# Designing a minibinder against a DUF306 domain

An exposed β-sheet edge poses a mixed chemical problem: its backbone needs hydrogen-bond partners, while the side chains around it can be nonpolar, polar or charged. This site, on a DUF306 domain-containing protein from Flavobacteriales, combined strand backbone with hydrophobic patches, serine and threonine hydroxyls, and lysines.

Target sequence: MPDKNPSIQRQWMLVSLDGFSRDQLIAHKAEINLTGKMEKGKIQGSAYMGCNQMSFTSEFKNGGTLKISKGVSTMKACQDMHLETSFQKEFETMTKYTVEGHFLTLSDDQGNTMKFVAADWD

Starting 68-residue minibinder: GPPPPTVRPMFNDDGGGDDAEDDEELLDTLENFMEDLRRDHPDDAVVLLPILLEWAERVKARIAAAAQ

Predicted complex (target, then binder):
Amino acid sequence: MPDKNPSIQRQWMLVSLDGFSRDQLIAHKAEINLTGKMEKGKIQGSAYMGCNQMSFTSEFKNGGTLKISKGVSTMKACQDMHLETSFQKEFETMTKYTVEGHFLTLSDDQGNTMKFVAADWD
Amino acid sequence: GPPPPTVRPMFNDDGGGDDAEDDEELLDTLENFMEDLRRDHPDDAVVLLPILLEWAERVKARIAAAAQ
């Protein structure tokens, strides 16, 4: 029974999402954090896209399959929520992942992707 | 005064625990969310923890009912 996955359980800064420039992602401090505990192959994760704090359960299966389930978010109103709204919509539909060194890529069945770089890369 | 902050499901899926695995995952997410709020957003935690604890207790009751 695996109880950790070090290549995945890192803090990940969002560096690519369709419709948003890199400068927009940096300005929002867009990230997911997968350093939470892992039980029964499921990692407790969190996300921040500039406004609300979000939490979710995720499973990164051998073979590159990803399941994102049951998420909770605060409900604050901020001036620019376009990134957060787009992230939430696309994140729940992601079904595949790859990790290559310090890069994590999520993708759906439609070819949409989200790309991250590990925050602890130096 | 202004309305208190609140919380919601992150994804527009089914509206909650229609099986035990979904409720187990929701409970884990809620517990982790409360821990993260206490650590990183203590002012939000003061307002939101009573709401989140009540939600978690309802989920626990659903899990217990389903296990009979």
């Amino acid at each position: 029974m695996p109880d950790k996955n070090p290549s995945i359980q890192r803090q990940w800064m969002l560096v690519s999402l369709d419709g948003f420039s890199r400068d927009q992602l940096i300005a929002h401090k867009a990230e997911i954090n997968l350093t939470g505990k892992m039980e029964k192959g499921k990692i407790q994760g969190s996300a921040y896209m500039g406004c609300n704090q979000m939490s979710f359960t995720s499973e990164f299966k051998n073979g590159g399959t990803l399941k994102i389930s049951k998420g909770v978010s605060t409900m604050k109103a901020c001036q620019d929520m376009h990134l957060e709204t787009s992230f939430q919509k696309e994140f729940e539909t992601m079904t595949k992942y790859t990790v290559e060194g310090h890069f994590l890529t999520l993708s759906d069945d439609q070819g949409n992707t989200m790309k991250f770089v590990a925050a602890d890369w130096d | 005064g202004p309305p208190p902050p609140t919380v919601r499901p992150m994804f527009n899926d089914d509206g909650g625990g229609d099986d035990a695995e979904d409720d187990e995952e929701l409970l884990d997410t809620l517990e982790n969310f409360m821990e993260d709020l206490r650590r990183d957003h203590p002012d939000d935690a003061v307002v939101l923890l009573p709401i989140l604890l009540e939600w978690a207790e309802r989920v626990k009751a659903r899990i217990a009912a389903a296990a009979q």

All structures here were modelled and all effects on binding were predicted from them, with nothing measured.

At the start, binder Thr6, Arg8 and Met10 paired with the backbone of target Met75, Ser73 and Gly71, and the binder's first helix lay across the adjoining sheet. Each variant was made from the template, meaning the best design up to that point, and compared with it.

## 1. Asp22Ile

Asp22Ile ranked worse than the template. In the binder's first helix, Asp22 had rested against target Lys70, and the variant could not be placed reliably. An acidic side chain probably suited that lysine better than a branched hydrocarbon did.

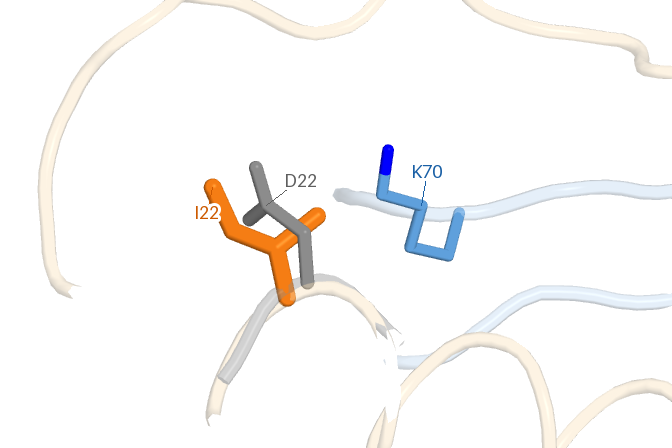
Asp22Ile beside target Lys70, with the old side chain in gray, the new one in orange and the target in blue. Dashes in these pictures mark polar contacts in a single prediction; some don't hold up in repeat predictions, and the text doesn't count them.

## 2. Val7Ile/Pro9Gln

With Val7Ile/Pro9Gln, computed binding went down. Both binder strand residues had made only glancing contact, Val7 with target Val72 through Met75 and Pro9 with target Gly71. No dependable complex emerged, and such light contacts did not explain the loss.

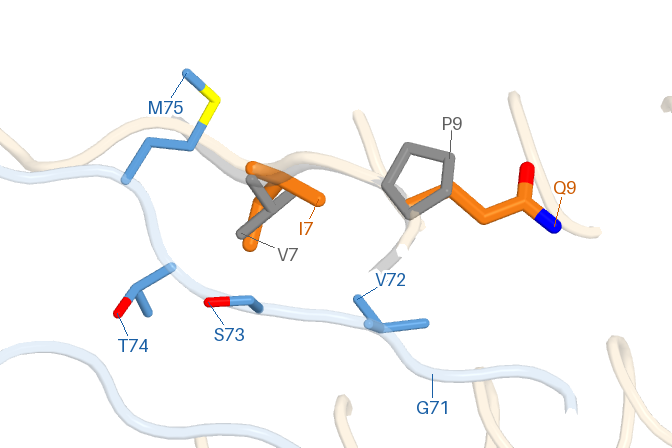
Val7Ile/Pro9Gln alongside target Gly71 through Met75.

## 3. Glu21Asp/Glu25Pro

Glu21Asp/Glu25Pro was predicted to be highly damaging. Both binder glutamates had formed salt bridges with target Lys42, and Glu25 also hydrogen-bonded to target Thr57 and Ser69. The variant's placement was uncertain. Proline removes a carboxylate and tends to disrupt helices, making it a plausible cause, though it was not tested alone.

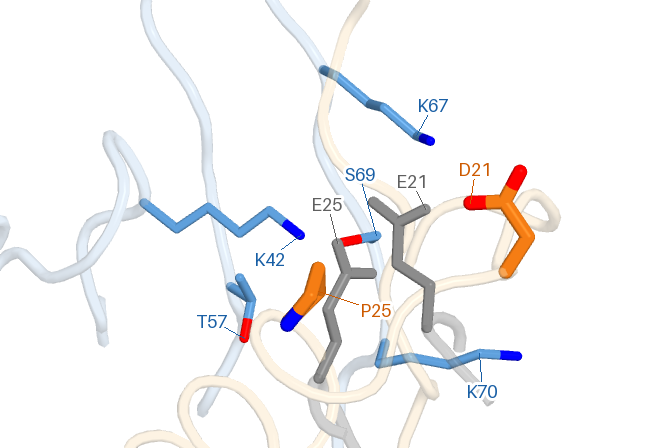
Glu21Asp/Glu25Pro laid onto the template's pose, near target Lys42, Thr57, Ser69 and Lys70.

## 4. Asp22Tyr/Phe33His

Asp22Tyr/Phe33His ranked far worse. Binder Phe33 had covered target Gln53, Ser55 and Val72 through Thr74, while binder Asp22 met target Lys70. The model found no convincing arrangement for the variant. A smaller, more polar ring at 33 or the lost charge at 22 could have been responsible.

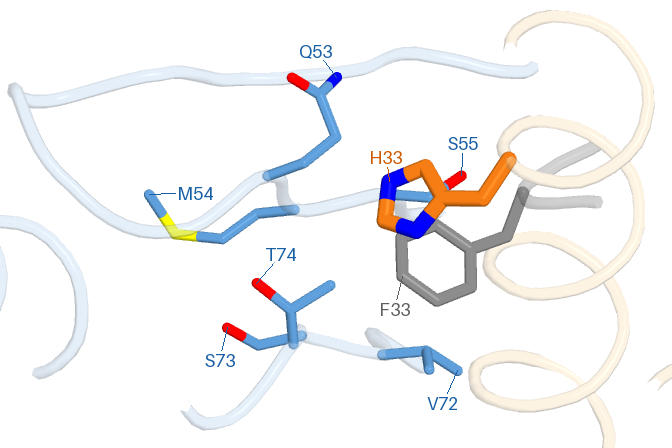
Phe33His superimposed on the template's pose, with target Gln53, Ser55, Val72 and Thr74.

## 5. Glu25Asp

Glu25Asp raised computed binding and became the template. Binder Asp25 kept the salt bridge to target Lys42 and the hydrogen bonds to target Thr57 and Ser69, but no longer leaned on target Lys70. Being one methylene shorter, aspartate may have reached the same polar partners with less flexibility to give up.

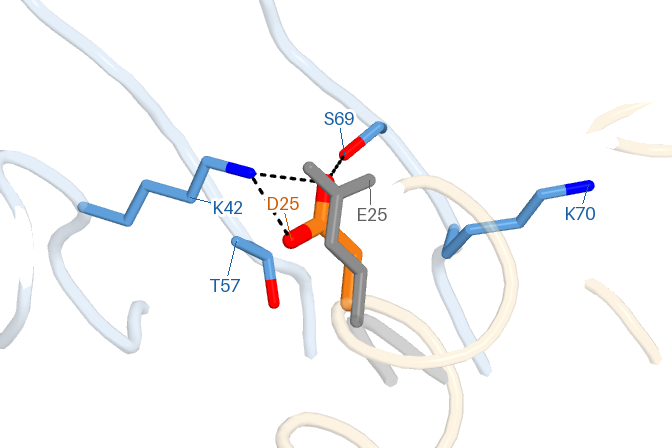
Glu25Asp among target Lys42, Thr57, Ser69 and Lys70.

## 6. Asp25Asn/Thr29Val

The paired change Asp25Asn/Thr29Val ranked worse. Binder Asn25 hydrogen-bonded to target Lys42 and Ser69 but could not form a salt bridge. Binder Val29 still sat against the sheet, without threonine's hydrogen bonds to target Thr57 and the Lys70 backbone. Both changes roughly preserved shape, which suggested that polar chemistry mattered at one position or both.

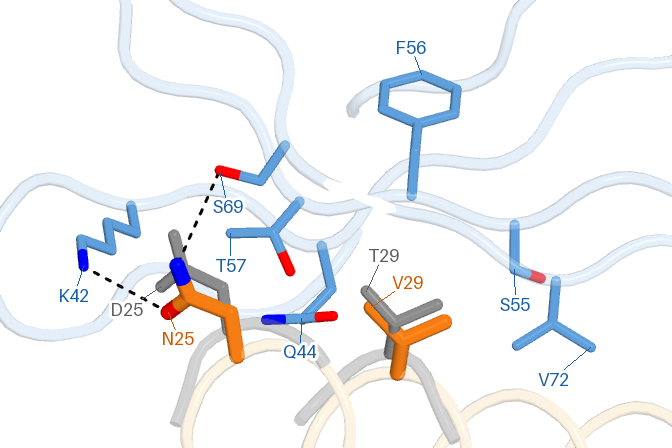
Asp25Asn/Thr29Val with target Lys42, Ser55, Thr57, Ser69 and Val72.

## 7. Asn12Gly

Asn12Gly was predicted to be advantageous and was carried forward. In a binder loop, Asn12 had only grazed target Glu92, and glycine made no lasting contact. Elsewhere, binder Thr6 regained packing against target Met75 that had been lost in variant 5. Glycine may have eased the turn after the strand, since the local contacts offered no explanation.

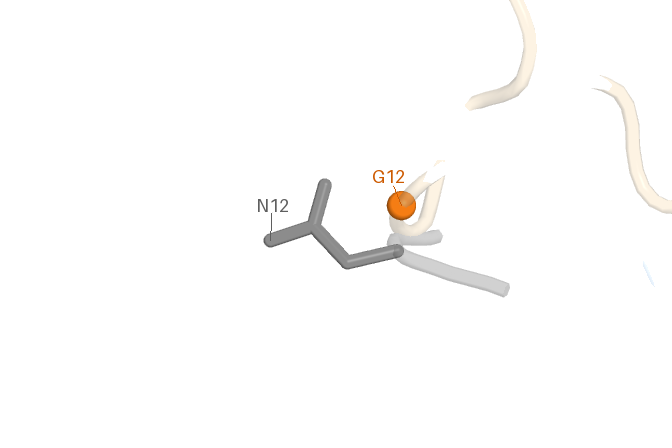
Asn12Gly, with no target residue near enough to be drawn.

## 8. Arg8His

Computed binding fell with Arg8His. Binder His8 retained the backbone pairing with target Ser73 and contact with target Met75, but lost packing against Ser73 and the hydrogen bond to target Gln88. Histidine probably lacked the reach to link the strand to that target helix.

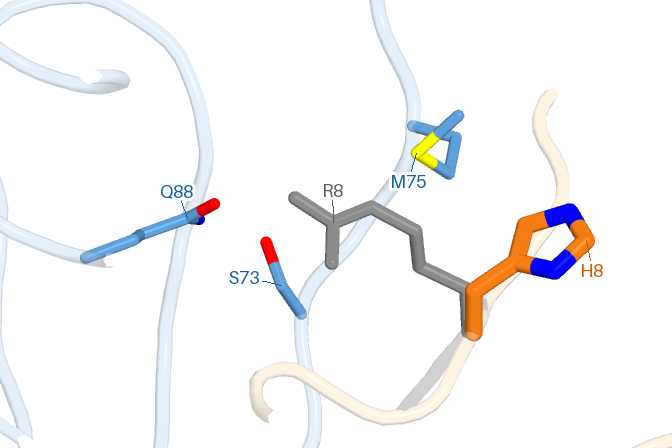
Arg8His near target Ser73, Met75 and Gln88.

## 9. Asp25Glu

The reversion Asp25Glu, now alongside Gly12, ranked far worse. Binder Glu25 still engaged target Lys42 and Ser69 but lost contact with target Thr57, and binder Asp28 came near the like-charged target Glu39. The longer side chain may have shifted the helix, consistent with the preference for aspartate in variant 5.

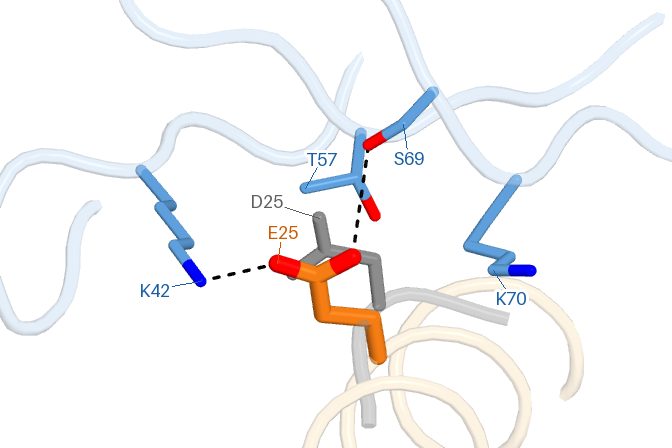
Asp25Glu among target Lys42, Thr57, Ser69 and Lys70.

## 10. Thr29Ile

Thr29Ile sent computed binding sharply down. Binder Thr29 had nestled against target Ser55, Phe56, Gly71 and Val72, hydrogen-bonding to target Thr57 and the Lys70 backbone. The variant had no well-defined binding mode. Isoleucine is larger and lacks the hydroxyl, so it likely fitted this close, partly polar spot poorly.

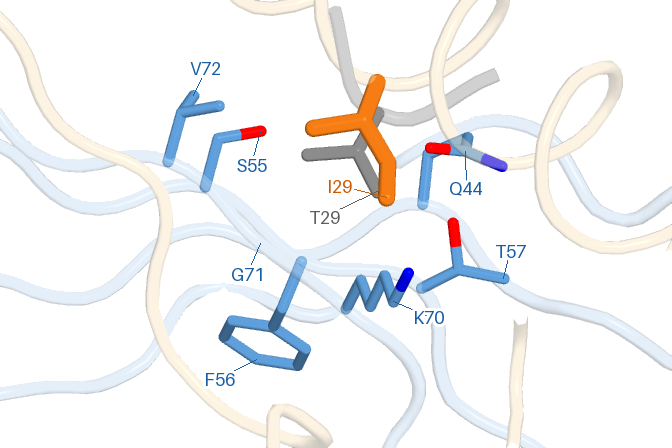
Thr29Ile against target Ser55 through Thr57 and Lys70 through Val72.

## 11. Asp25Ile

Asp25Ile was predicted to be damaging. Binder Ile25 still touched target Lys42 and Thr57, but the salt bridge and hydrogen bonds at this position disappeared. Binder Thr29 also lost its bond to the target Thr57 backbone. Nonpolar contact apparently could not replace the polar network.

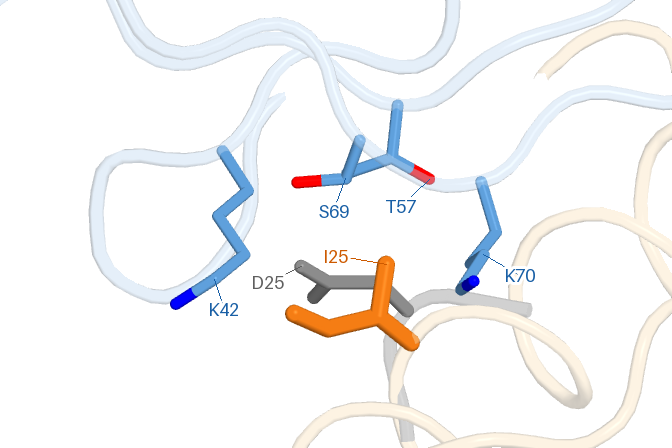
Asp25Ile beside target Lys42, Thr57, Ser69 and Lys70.

## 12. Val7Ser/Phe11Asn

A large drop in computed binding followed Val7Ser/Phe11Asn. Binder Val7 had lain against target Ser73 and Thr74, and binder Phe11 against target Ile68, Gln88, Phe91 and Glu92. The variant could not be docked with confidence. Losing the aromatic ring from a largely hydrophobic patch was a likely cause, although serine could also have weakened the strand.

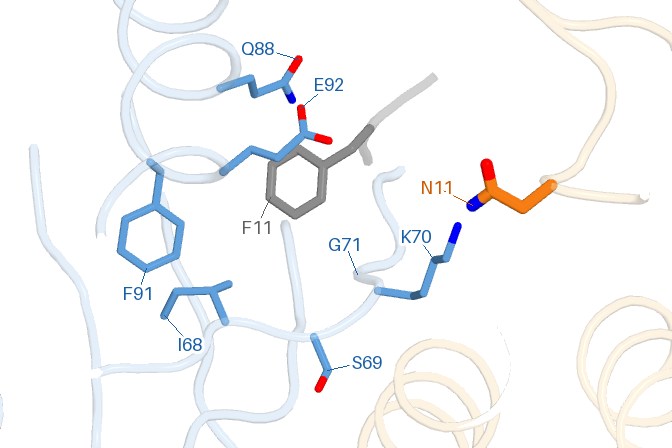
Phe11Asn overlaid on the template's pose, near target Ile68, Gln88, Phe91 and Glu92.

## 13. Arg8Pro

Arg8Pro ranked far worse, and no trustworthy complex was obtained. Binder Arg8 had paired with the backbone of target Ser73. Proline has no amide hydrogen to donate and distorts strands, which could explain why it fared worse than histidine, which had kept that pairing.

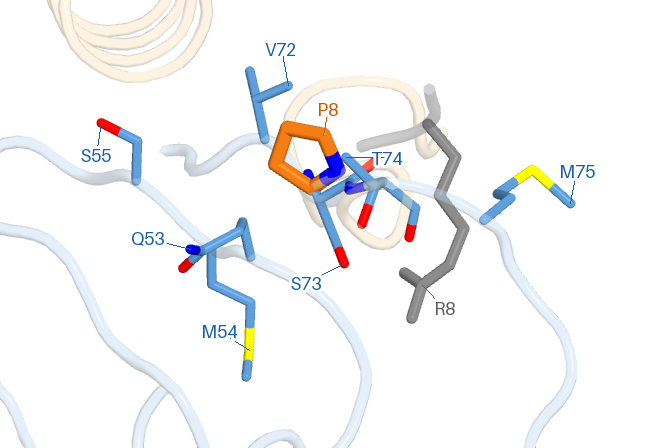
Arg8Pro laid onto the template's pose, beside target Gln53 through Ser55 and Val72 through Met75.

## 14. Pro9Gln

On its own, Pro9Gln lowered computed binding. Binder Pro9 had brushed target Gly71, and glutamine merely skimmed target Lys70 through Val72. Packing shifted nearby, with binder Met10 leaving target Phe91 and binder Phe11 gaining target Phe56. Proline may have helped by restraining the backbone, and its removal could also have contributed in variant 2.

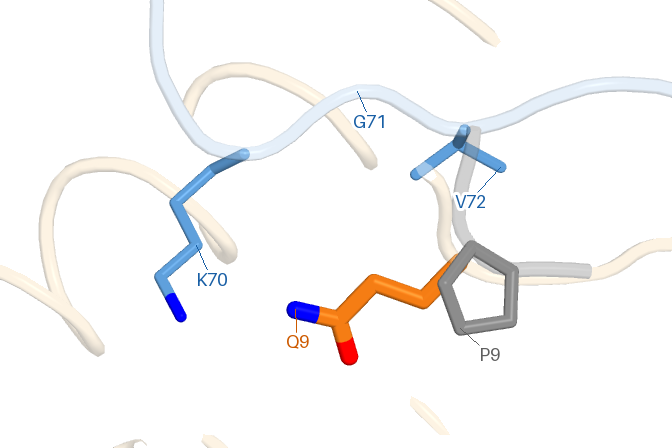
Pro9Gln next to target Lys70, Gly71 and Val72.

## 15. Asp25Phe/Thr29Ile

Asp25Phe/Thr29Ile ranked worse. Binder Phe25 lay against target Glu39, Lys40 and Lys42, and binder Ile29 against target Gln44, Phe56, Thr57 and Gly71. Neither retained its predecessor's polar bonds, which probably accounted for the decline. The penalty was milder than for Thr29Ile alone, perhaps because the ring supplied alternative packing.

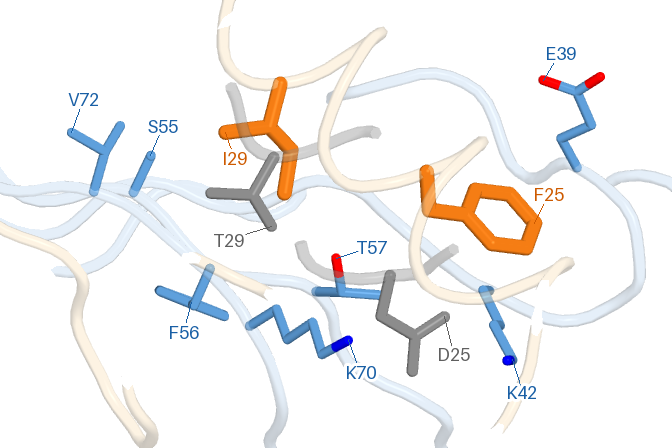
Asp25Phe/Thr29Ile with target Glu39, Lys42, Phe56 and Thr57.

## 16. Met10Ile/Asp22Glu

Met10Ile/Asp22Glu ranked better, and both changes entered the template. Binder Ile10 kept the backbone bond to target Gly71 and contact with target Met54 and Val72, while exchanging target Gln88 and Phe91 for Ser73. Binder Glu22 settled against target Lys70, which Asp22 had only grazed in the preceding template. Isoleucine's preference for strands or glutamate's longer reach may have helped, but neither was isolated.

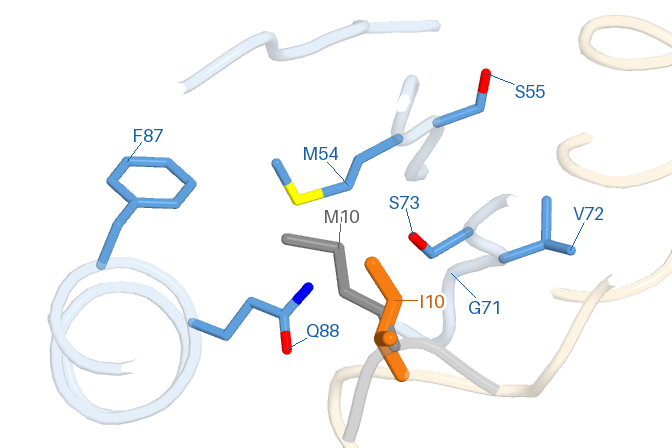
Met10Ile among target Met54, Gly71, Val72, Ser73 and Gln88.

## 17. Val7Ser/Arg8Met

Val7Ser/Arg8Met was predicted to be severely damaging. Binder Val7 had contacted target Ser73, and binder Arg8 had hydrogen-bonded to target Gln88. The variant's position on the target was unresolved. Serine favors strands less than valine does, and methionine lacks arginine's side-chain donors, so either could have contributed.

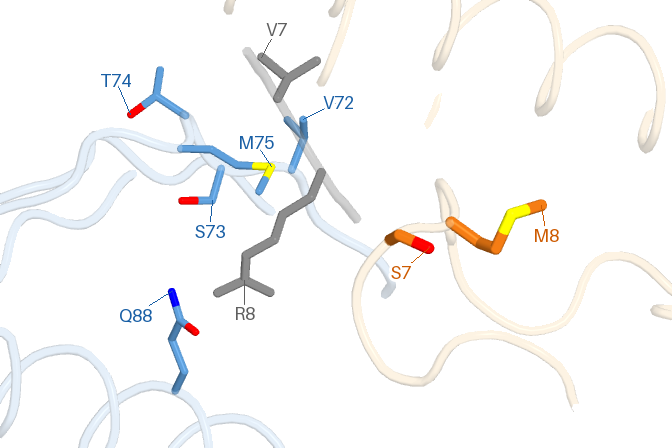
Val7Ser/Arg8Met superimposed on the template's pose, near target Ser73, Met75 and Gln88.

## The resulting design

Variant 16 was the best overall. Carrying Met10Ile/Asn12Gly/Asp22Glu/Glu25Asp, it ranked far better than the starting design and had a confidently predicted interface.

Final sequence: GPPPPTVRPIFGDDGGGDDAEEDEDLLDTLENFMEDLRRDHPDDAVVLLPILLEWAERVKARIAAAAQ

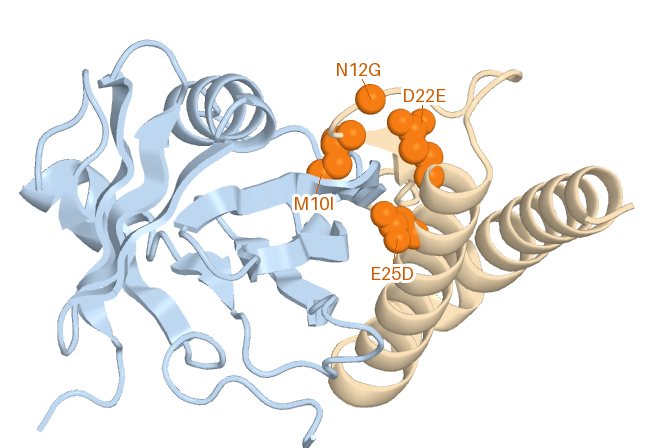
The final complex, with the target in pale blue, the binder in pale orange and side chains differing from the start as orange spheres.

## What the predictions favored

The predictions favored a binder whose backbone at positions 6, 8 and 10 paired with the target's strand edge. Arginine at 8 reached target Gln88, a hydrophobic residue at 10 covered target Met54 and Val72, and phenylalanine at 11 met target Phe56, Ile68 and Phe91. Proline at 9 and glycine at 12 were preferred despite little contact, possibly for their effect on backbone shape.

On the binder's helix, the clearest preferences were for short polar side chains: aspartate at 25 for target Lys42, Thr57 and Ser69, and threonine at 29 for target Thr57 and the Lys70 backbone. The best design also placed acidic residues at 13, 18, 21 and 22 near the target lysines, and retained Val7 and Phe33, whose replacements were tested only in pairs.

The changes to avoid, by these predictions, were proline at 8 or 25, longer or uncharged side chains at 25, hydrophobic replacements at 22 or 29 and, more tentatively, polar replacements at 7, 11 or 33.